Researcher: A phenylalanine on a target helix sits among several side chains of our nanobody. The target is an actinomycete Immunity protein 35 domain-containing protein.

Target: MIDAESAREIVRDALRHAEDGSGVRCVLVGETLDYGAWWVQGYQSEAFAVHGDAFQALAGNGPYVIPKNGDAVFTLSSAEPVDEQMARLAAAG

Starting nanobody: QLQLVESGGGLVQAGGSMRLSCAASRNFNNYLVGWHRQAPGKQRELVAKIDRDRVAYADSVKGRFTISRDNTKNTVYLQMNSLKVEDTAVYYCAAVDLRLFKDYWGQGTQVTVSS

Folding the sequences together gives this model.
């Protein structure tokens, strides 16, 4: 089972890979949320999250979902509440 | 909840002009608003963005596209001039609420540039 710190490292690695393609450095924001079978971890541009440059805020940056069983990570929609998306995921079991 | 509706897309010949509108269901002056586009087979890309003080453009559209805002109409515009076939895409409006870290998206408007 993947623990919260391992989940954060998985997302950091994904963000470094995305940065190679986009040129936009990103950091984790907020807590690593426990949704039972999954961790959920948000992220944002470093320029906004660390340095307060609101003009550099990302759109479409829905949080990562990290299955605790080690299955592949994926992202949620940024346009819907996290709780609603996670409830649908749990119901689809 | 903020709703965004894009309009103004359609078919245009290369070299032509077109203006897109993004109408908001309520005041969004404090939002970072952007136009994004997705061409067939490509990833969605930011085209232009505007906040209260600043505008920015993707290199591929600089000098041809202009983003602007009319706060009295709760509307953001994208004026597209000197259109190229490469500009063909679905254009999406997005607004970012910086207080809530939430973004809102329209359903998109198709722009097709024919040679």

Modeller: That is the target's Phe55. All structures and outcomes here are computed from predicted interfaces, not measured. Numbering is sequential along each chain. Mutated residues are the binder's, the residues they touch are the target's, and each step starts from the best design so far, the template.

Researcher: Leu100, in CDR3, has no steady target contact. Does Leu100 to Arg compromise binding?

Modeller: No, predicted binding roughly matches the template, which stays. Arginine finds no steady partner either, probably explaining the tie.

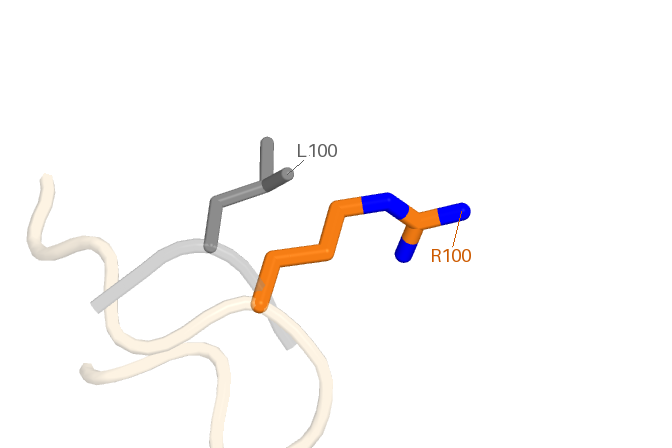
Leu100 to Arg, with the old side chain gray and the new orange; target residues, blue elsewhere, are too distant to draw. In every panel, a dashed line is a polar contact in that particular model; the text goes by what most predictions agree on, which may be fewer bonds.

Researcher: Leu32 rests against Phe55 and Ala57, and Leu98 against Phe48 and Ala54. Explain what Leu32 to Ala, Leu98 to Pro and Leu100 to Arg do together.

Modeller: They enhance predicted binding, and all enter the template. Ala32 meets Ala54, Pro98 grazes Phe48 and Ala54, and Arg100 brushes Phe48. Binder Asp51 gains a hydrogen bond to Phe55's backbone but nears the target's Asp53. Smaller side chains may let the loops settle differently, though no single mutation can be credited.

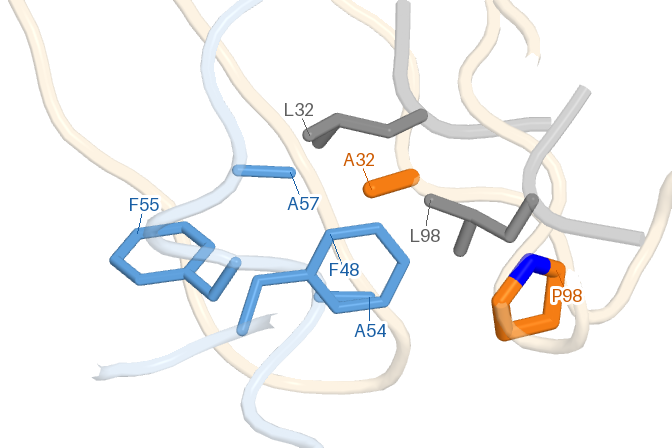
Leu32 to Ala and Leu98 to Pro, beside target Phe48, Ala54, Phe55 and Ala57.

Researcher: Phe101 nestles among Val29, Gln44, Phe48 and Ala49. Phe101 to Arg would impair recognition. True?

Modeller: True, predicted recognition suffers greatly, and no reliable pose emerges. This largely nonpolar patch probably suits a ring better than a charge.

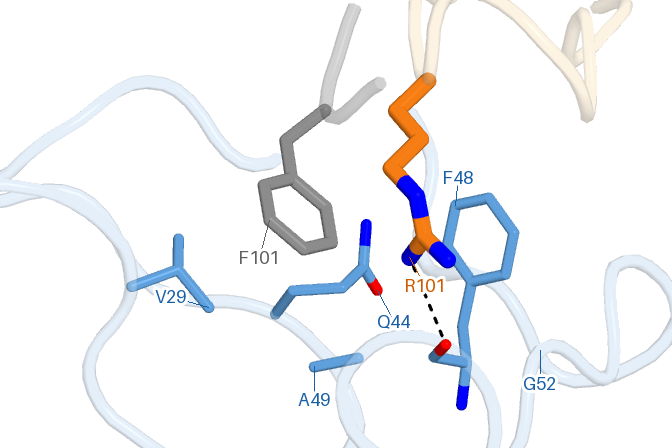
Phe101 to Arg, beside target Val29, Gln44, Phe48 and Ala49.

Researcher: Pro98 only grazes Phe48 and Ala54. Does Pro98 to Leu push affinity up or down?

Modeller: Far down in the prediction, with no dependable pose. Such light contacts don't explain it. Leucine fitted the starting design, so proline may support a loop shape this template needs.

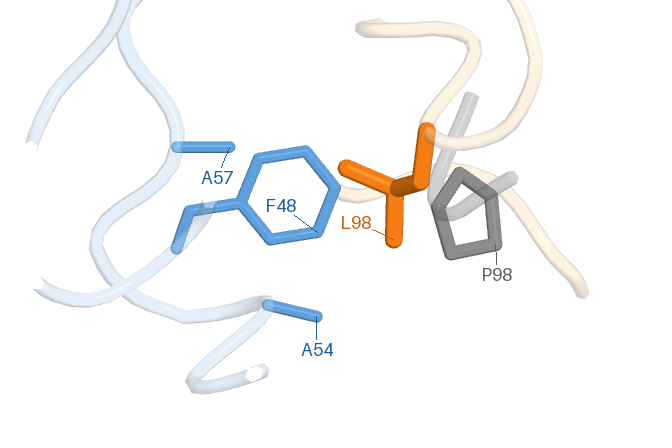
Pro98 to Leu, beside target Phe48, Ala54 and Ala57.

Researcher: Asp51, in CDR2, touches Phe55, bonds to its backbone and lies near Asp53. Does Asp51 to Arg compromise binding?

Modeller: No, it's a predicted improvement and becomes the template. Arg51 lies against Ala54 and Phe55, while binder Val96 shifts from Phe48 to Ala59. Relieving repulsion between two negative charges plausibly outweighs the lost hydrogen bond.

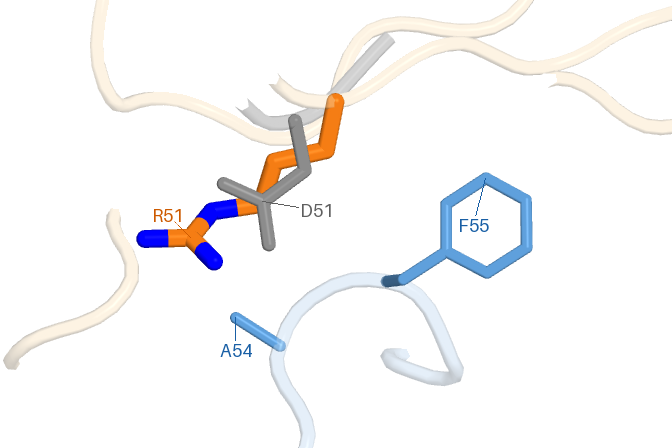
Asp51 to Arg, beside target Ala54 and Phe55.

Researcher: Lys49 leans on Phe55 and hydrogen-bonds to its backbone and to Gln56. Explain what Lys49 to Met does.

Modeller: It severely impairs modelled binding and leaves the pose uncertain. Methionine has similar reach but lacks the amino group, suggesting those bonds matter.

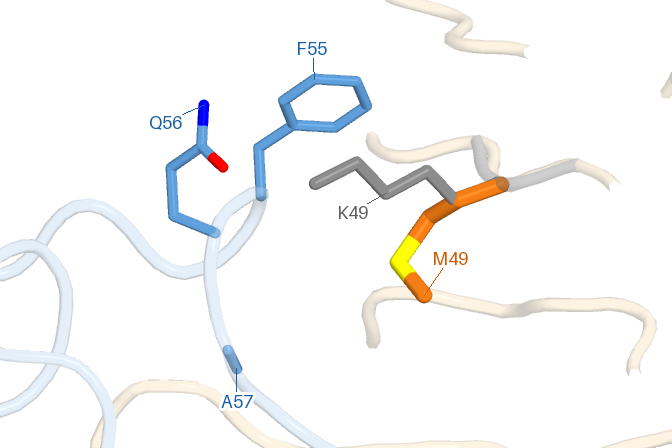
Lys49 to Met, overlaid on the earlier pose, beside target Phe55, Gln56 and Ala57.

Researcher: Ala32 now only brushes Ala54, and Ala94 grazes Ala59. Asp103 touches Ala59 and hydrogen-bonds to Ser78 and Gly60's backbone. Ala32 to Ser, Ala94 to Val and Asp103 to Lys would impair recognition. True?

Modeller: True, as modelled. Yet Ser32 bonds to Ala54's backbone, Val94 meets Ala59, and Lys103 bonds to Asn61 and Ala59's backbone. Losing aspartate's bonds may outweigh these gains, but this step can't separate the mutations.

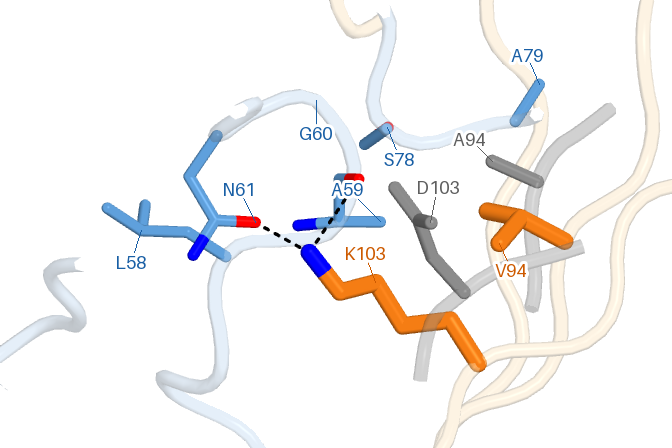
Asp103 to Lys and Ala94 to Val, beside target Ala59, Gly60, Asn61 and Ser78.

Researcher: Arg51 contacts Ala54 and Phe55, Val55 skims Phe55, and Asp103 holds Gly60 and Ser78. Do Arg51 to Tyr, Val55 to Ile and Asp103 to Glu move affinity up or down?

Modeller: Sharply down, by prediction. All three keep their partners, although binder Trp105 loses Gly60 and binder Val96 trades Ala59 for Phe48. The contacts don't explain so large a drop.

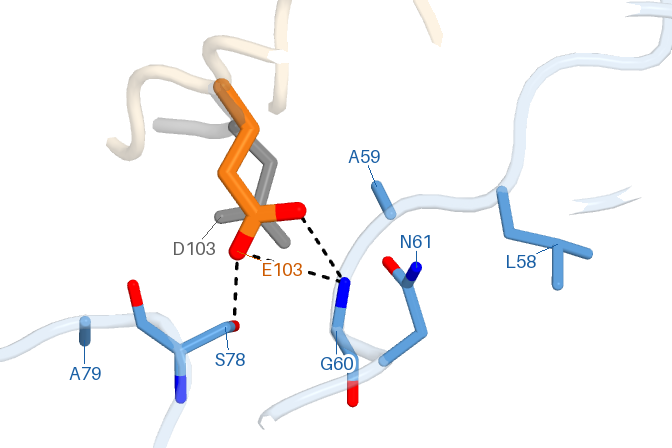
Asp103 to Glu, beside target Ala59, Gly60 and Ser78.

Researcher: Phe101 sits against Val29, Gln44, Phe48 and Ala49. Does Phe101 to Tyr compromise binding?

Modeller: No, it's predicted to be about level, so the template keeps phenylalanine. Tyrosine touches the same residues, suggesting the ring is what counts.

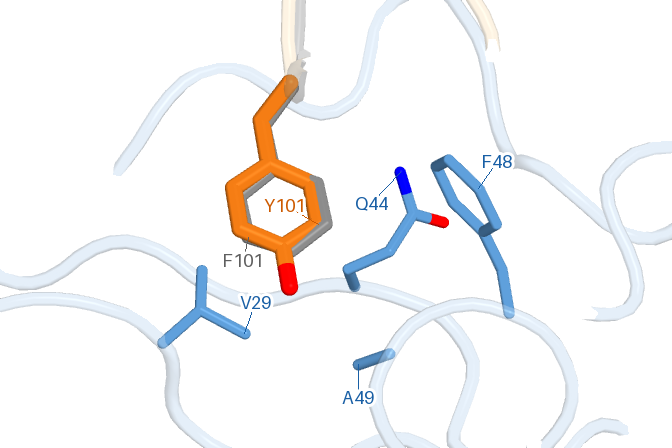
Phe101 to Tyr, beside target Val29, Gln44, Phe48 and Ala49.

Researcher: Asp103 touches Ala59 and bonds to Gly60 and Ser78. Explain what Asp103 to Gln does.

Modeller: It impairs predicted binding. Glutamine keeps those contacts and adds a hydrogen bond to Asn61, so lost bonds aren't the explanation. Aspartate's charge or shorter reach may fit better.

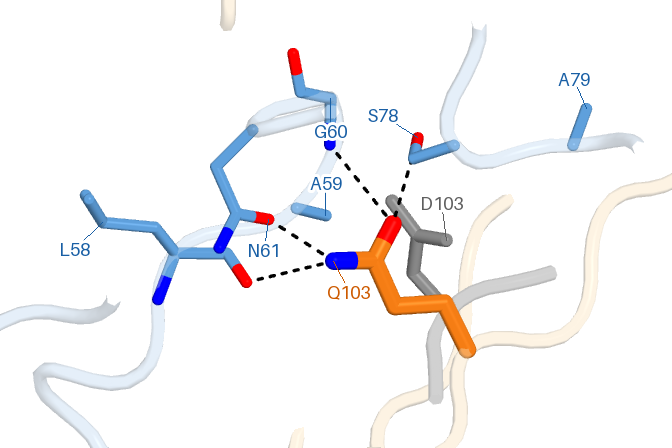
Asp103 to Gln, beside target Ala59, Gly60, Asn61 and Ser78.

Researcher: Arg54 forms a salt bridge with Asp53 and flanks Phe55. Arg54 to Phe would impair recognition. True?

Modeller: True, computed recognition falls steeply, without a trustworthy pose. A neutral ring cannot form that salt bridge, a likely cause.

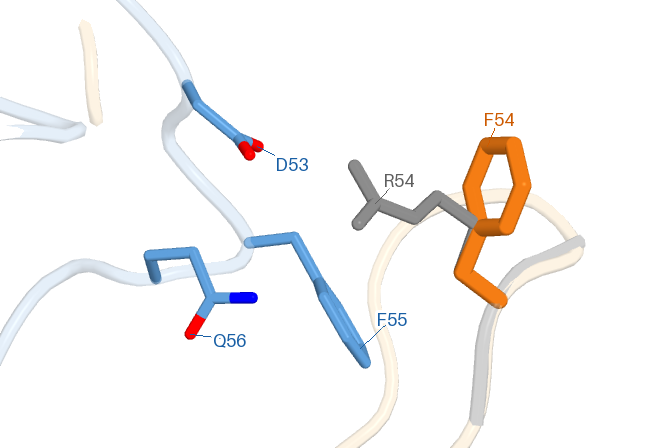
Arg54 to Phe, overlaid on the earlier pose, beside target Asp53, Phe55 and Gln56.

Researcher: Val55 skims Phe55, Pro98 grazes Phe48 and Ala54, and Phe101 covers the Phe48 patch. Which way do Val55 to Thr, Pro98 to Leu and Phe101 to Arg push affinity?

Modeller: Far down, with no credible pose predicted. The latter two mutations were each damaging alone and probably suffice.

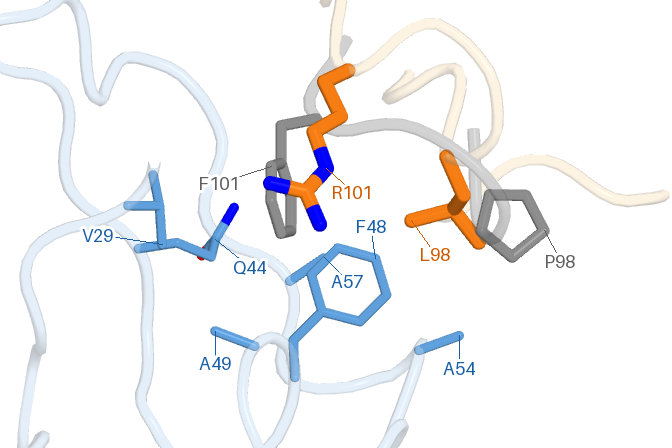
Phe101 to Arg and Pro98 to Leu, beside target Val29, Phe48 and Ala54.

Researcher: Lys49 bonds to Gln56 and Phe55's backbone. Does Lys49 to Thr compromise binding?

Modeller: Yes, heavily in the prediction, and the pose is unresolved. Threonine can donate a hydrogen bond but is uncharged and probably too short.

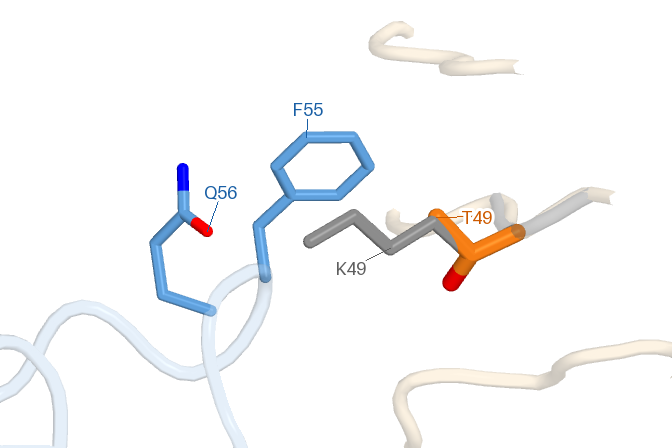
Lys49 to Thr, overlaid on the earlier pose, beside target Phe55 and Gln56.

Researcher: Ala94, at the start of CDR3, hardly reaches Ala59. Explain what Ala94 to Ile does.

Modeller: It enhances predicted binding and joins the template. Ile94 presses against Ala59, probably filling spare space. In the binder's framework, Arg44 gains a hydrogen bond to Gly60's backbone and Trp105 one to Ser78, while binder Asp103 and Trp105 ease off Ala59.

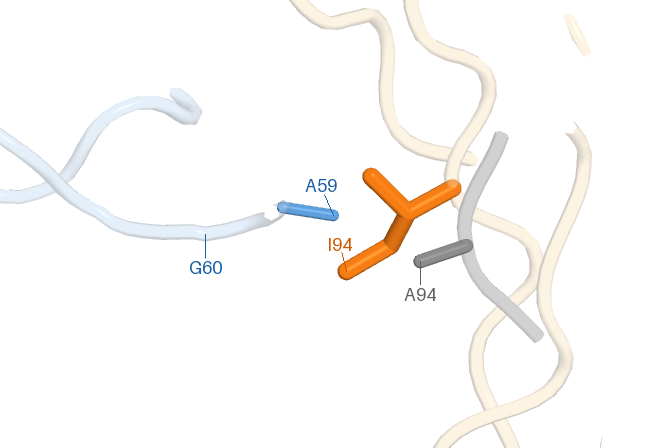
Ala94 to Ile, beside target Ala59 and Gly60.

Researcher: Ala56 touches Phe55, Pro98 skims Phe48 and Ala54, and Phe101 occupies the Phe48 patch. Ala56 to Ser, Pro98 to Leu and Phe101 to Arg would impair recognition. True?

Modeller: True, modelled recognition is far poorer, with no convincing pose. The damaging CDR3 pair recurs, so serine's own effect is unknown.

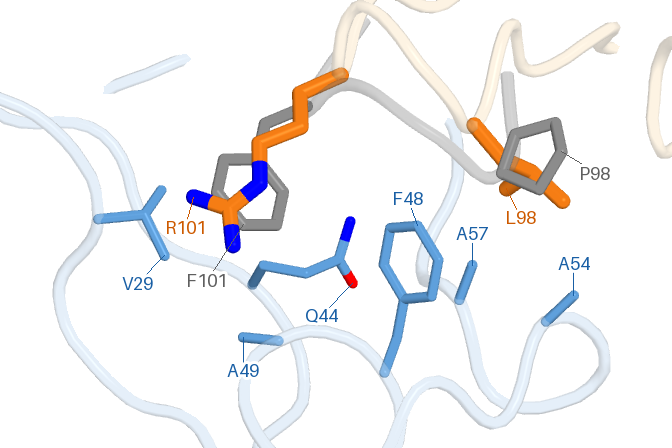
Phe101 to Arg and Pro98 to Leu, beside target Gln44, Phe48 and Ala54.

Researcher: Val55 brushes Phe55, Ala56 rests on it, and Phe101 covers its patch. Do Val55 to Ile, Ala56 to Gly and Phe101 to Lys raise or lower affinity?

Modeller: They greatly lower predicted affinity. Ile55 and Gly56 only graze Phe55, and Lys101 retains just Phe48. Thinner packing around both target phenylalanines may be responsible.

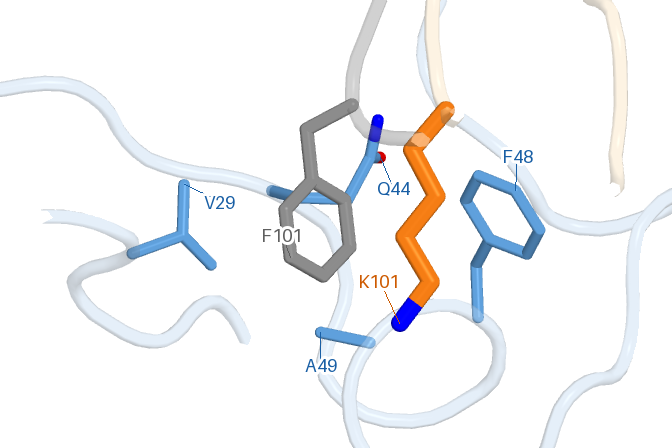
Phe101 to Lys, beside target Val29, Gln44, Phe48 and Ala49.

Researcher: Arg54 engages Asp53 and Phe55, Val96 contacts Phe48, Ala57 and Ala59, and Lys102 brushes Ser78. Do Arg54 to Lys, Val96 to Leu and Lys102 to Leu compromise binding?

Modeller: Yes, the predicted loss is large, and no pose is reliable. Altered salt-bridge geometry or crowding by Leu96 could contribute, but neither is isolated.

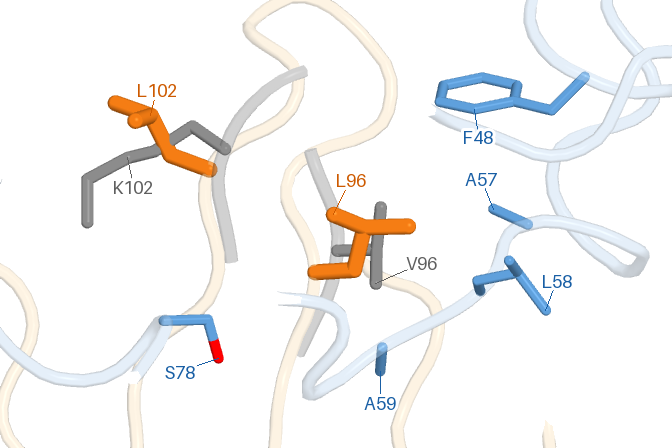
Val96 to Leu and Lys102 to Leu, beside target Phe48, Ala57, Ala59 and Ser78.

Researcher: Val55 skims Phe55, while Asp97 and Arg100 graze Phe48. Explain what Val55 to Lys, Asp97 to Arg and Arg100 to Ile do.

Modeller: They impair computed binding. The replacements make the same faint contacts, which leaves the loss unexplained.

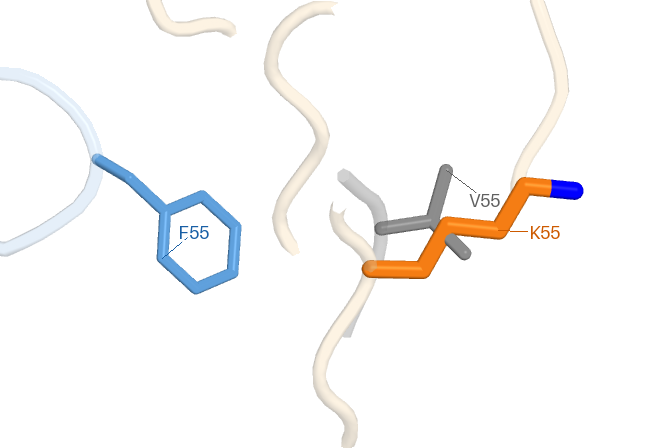
Val55 to Lys, beside target Phe55.

Researcher: Ile94 meets Ala59, Phe101 covers the Phe48 patch, and Asp103 bonds to Gly60 and Ser78. Ile94 to Leu, Phe101 to Tyr and Asp103 to Tyr would impair recognition. True?

Modeller: True, severely by prediction, with no settled pose. Tyr101 was tolerated alone, so suspicion falls on the other two.

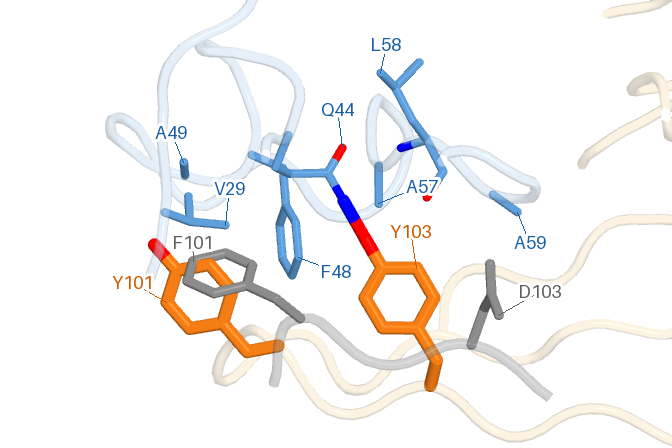
Asp103 to Tyr and Phe101 to Tyr, beside target Val29, Phe48 and Ala59.

Researcher: Which design ranks highest overall?

Modeller: The template carrying Leu32 to Ala, Asp51 to Arg, Ala94 to Ile, Leu98 to Pro and Leu100 to Arg. Its predicted interface is confident and ranks far above the start's.

Sequence: QLQLVESGGGLVQAGGSMRLSCAASRNFNNYAVGWHRQAPGKQRELVAKIRRDRVAYADSVKGRFTISRDNTKNTVYLQMNSLKVEDTAVYYCIAVDPRRFKDYWGQGTQVTVSS

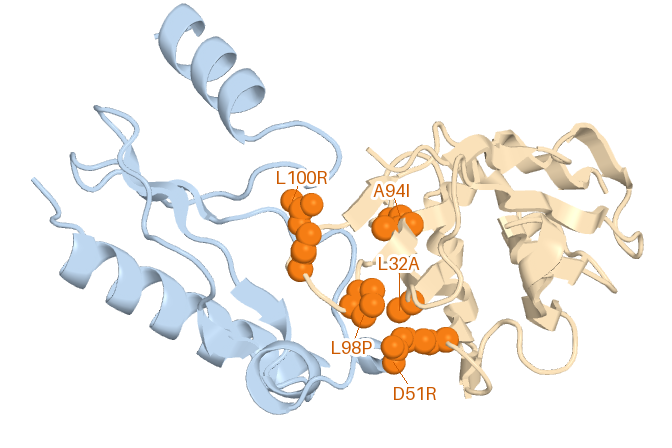
The final complex, target pale blue and binder pale orange, with side chains that differ from the start as orange spheres.

Researcher: What does this target want from a binder?

Modeller: Around target Phe55 and Asp53, the predictions favor long, positive binder side chains: Lys49 for the backbone hydrogen bond, Arg51 for packing and Arg54 for the salt bridge, with Ala56 alongside. At the target's Phe48 patch they favor phenylalanine or tyrosine at binder position 101, with Val96 and Pro98 nearby. Near target Ala59, Gly60 and Ser78, they favor the binder's nonpolar Ile94 and short, acidic Asp103, supported by its Arg44 and Trp105.

They disfavor an acid near target Asp53 and, in the binder, a positive charge at 101, uncharged replacements at 49 or 54, longer side chains at 103, and restoring Leu98 to this template.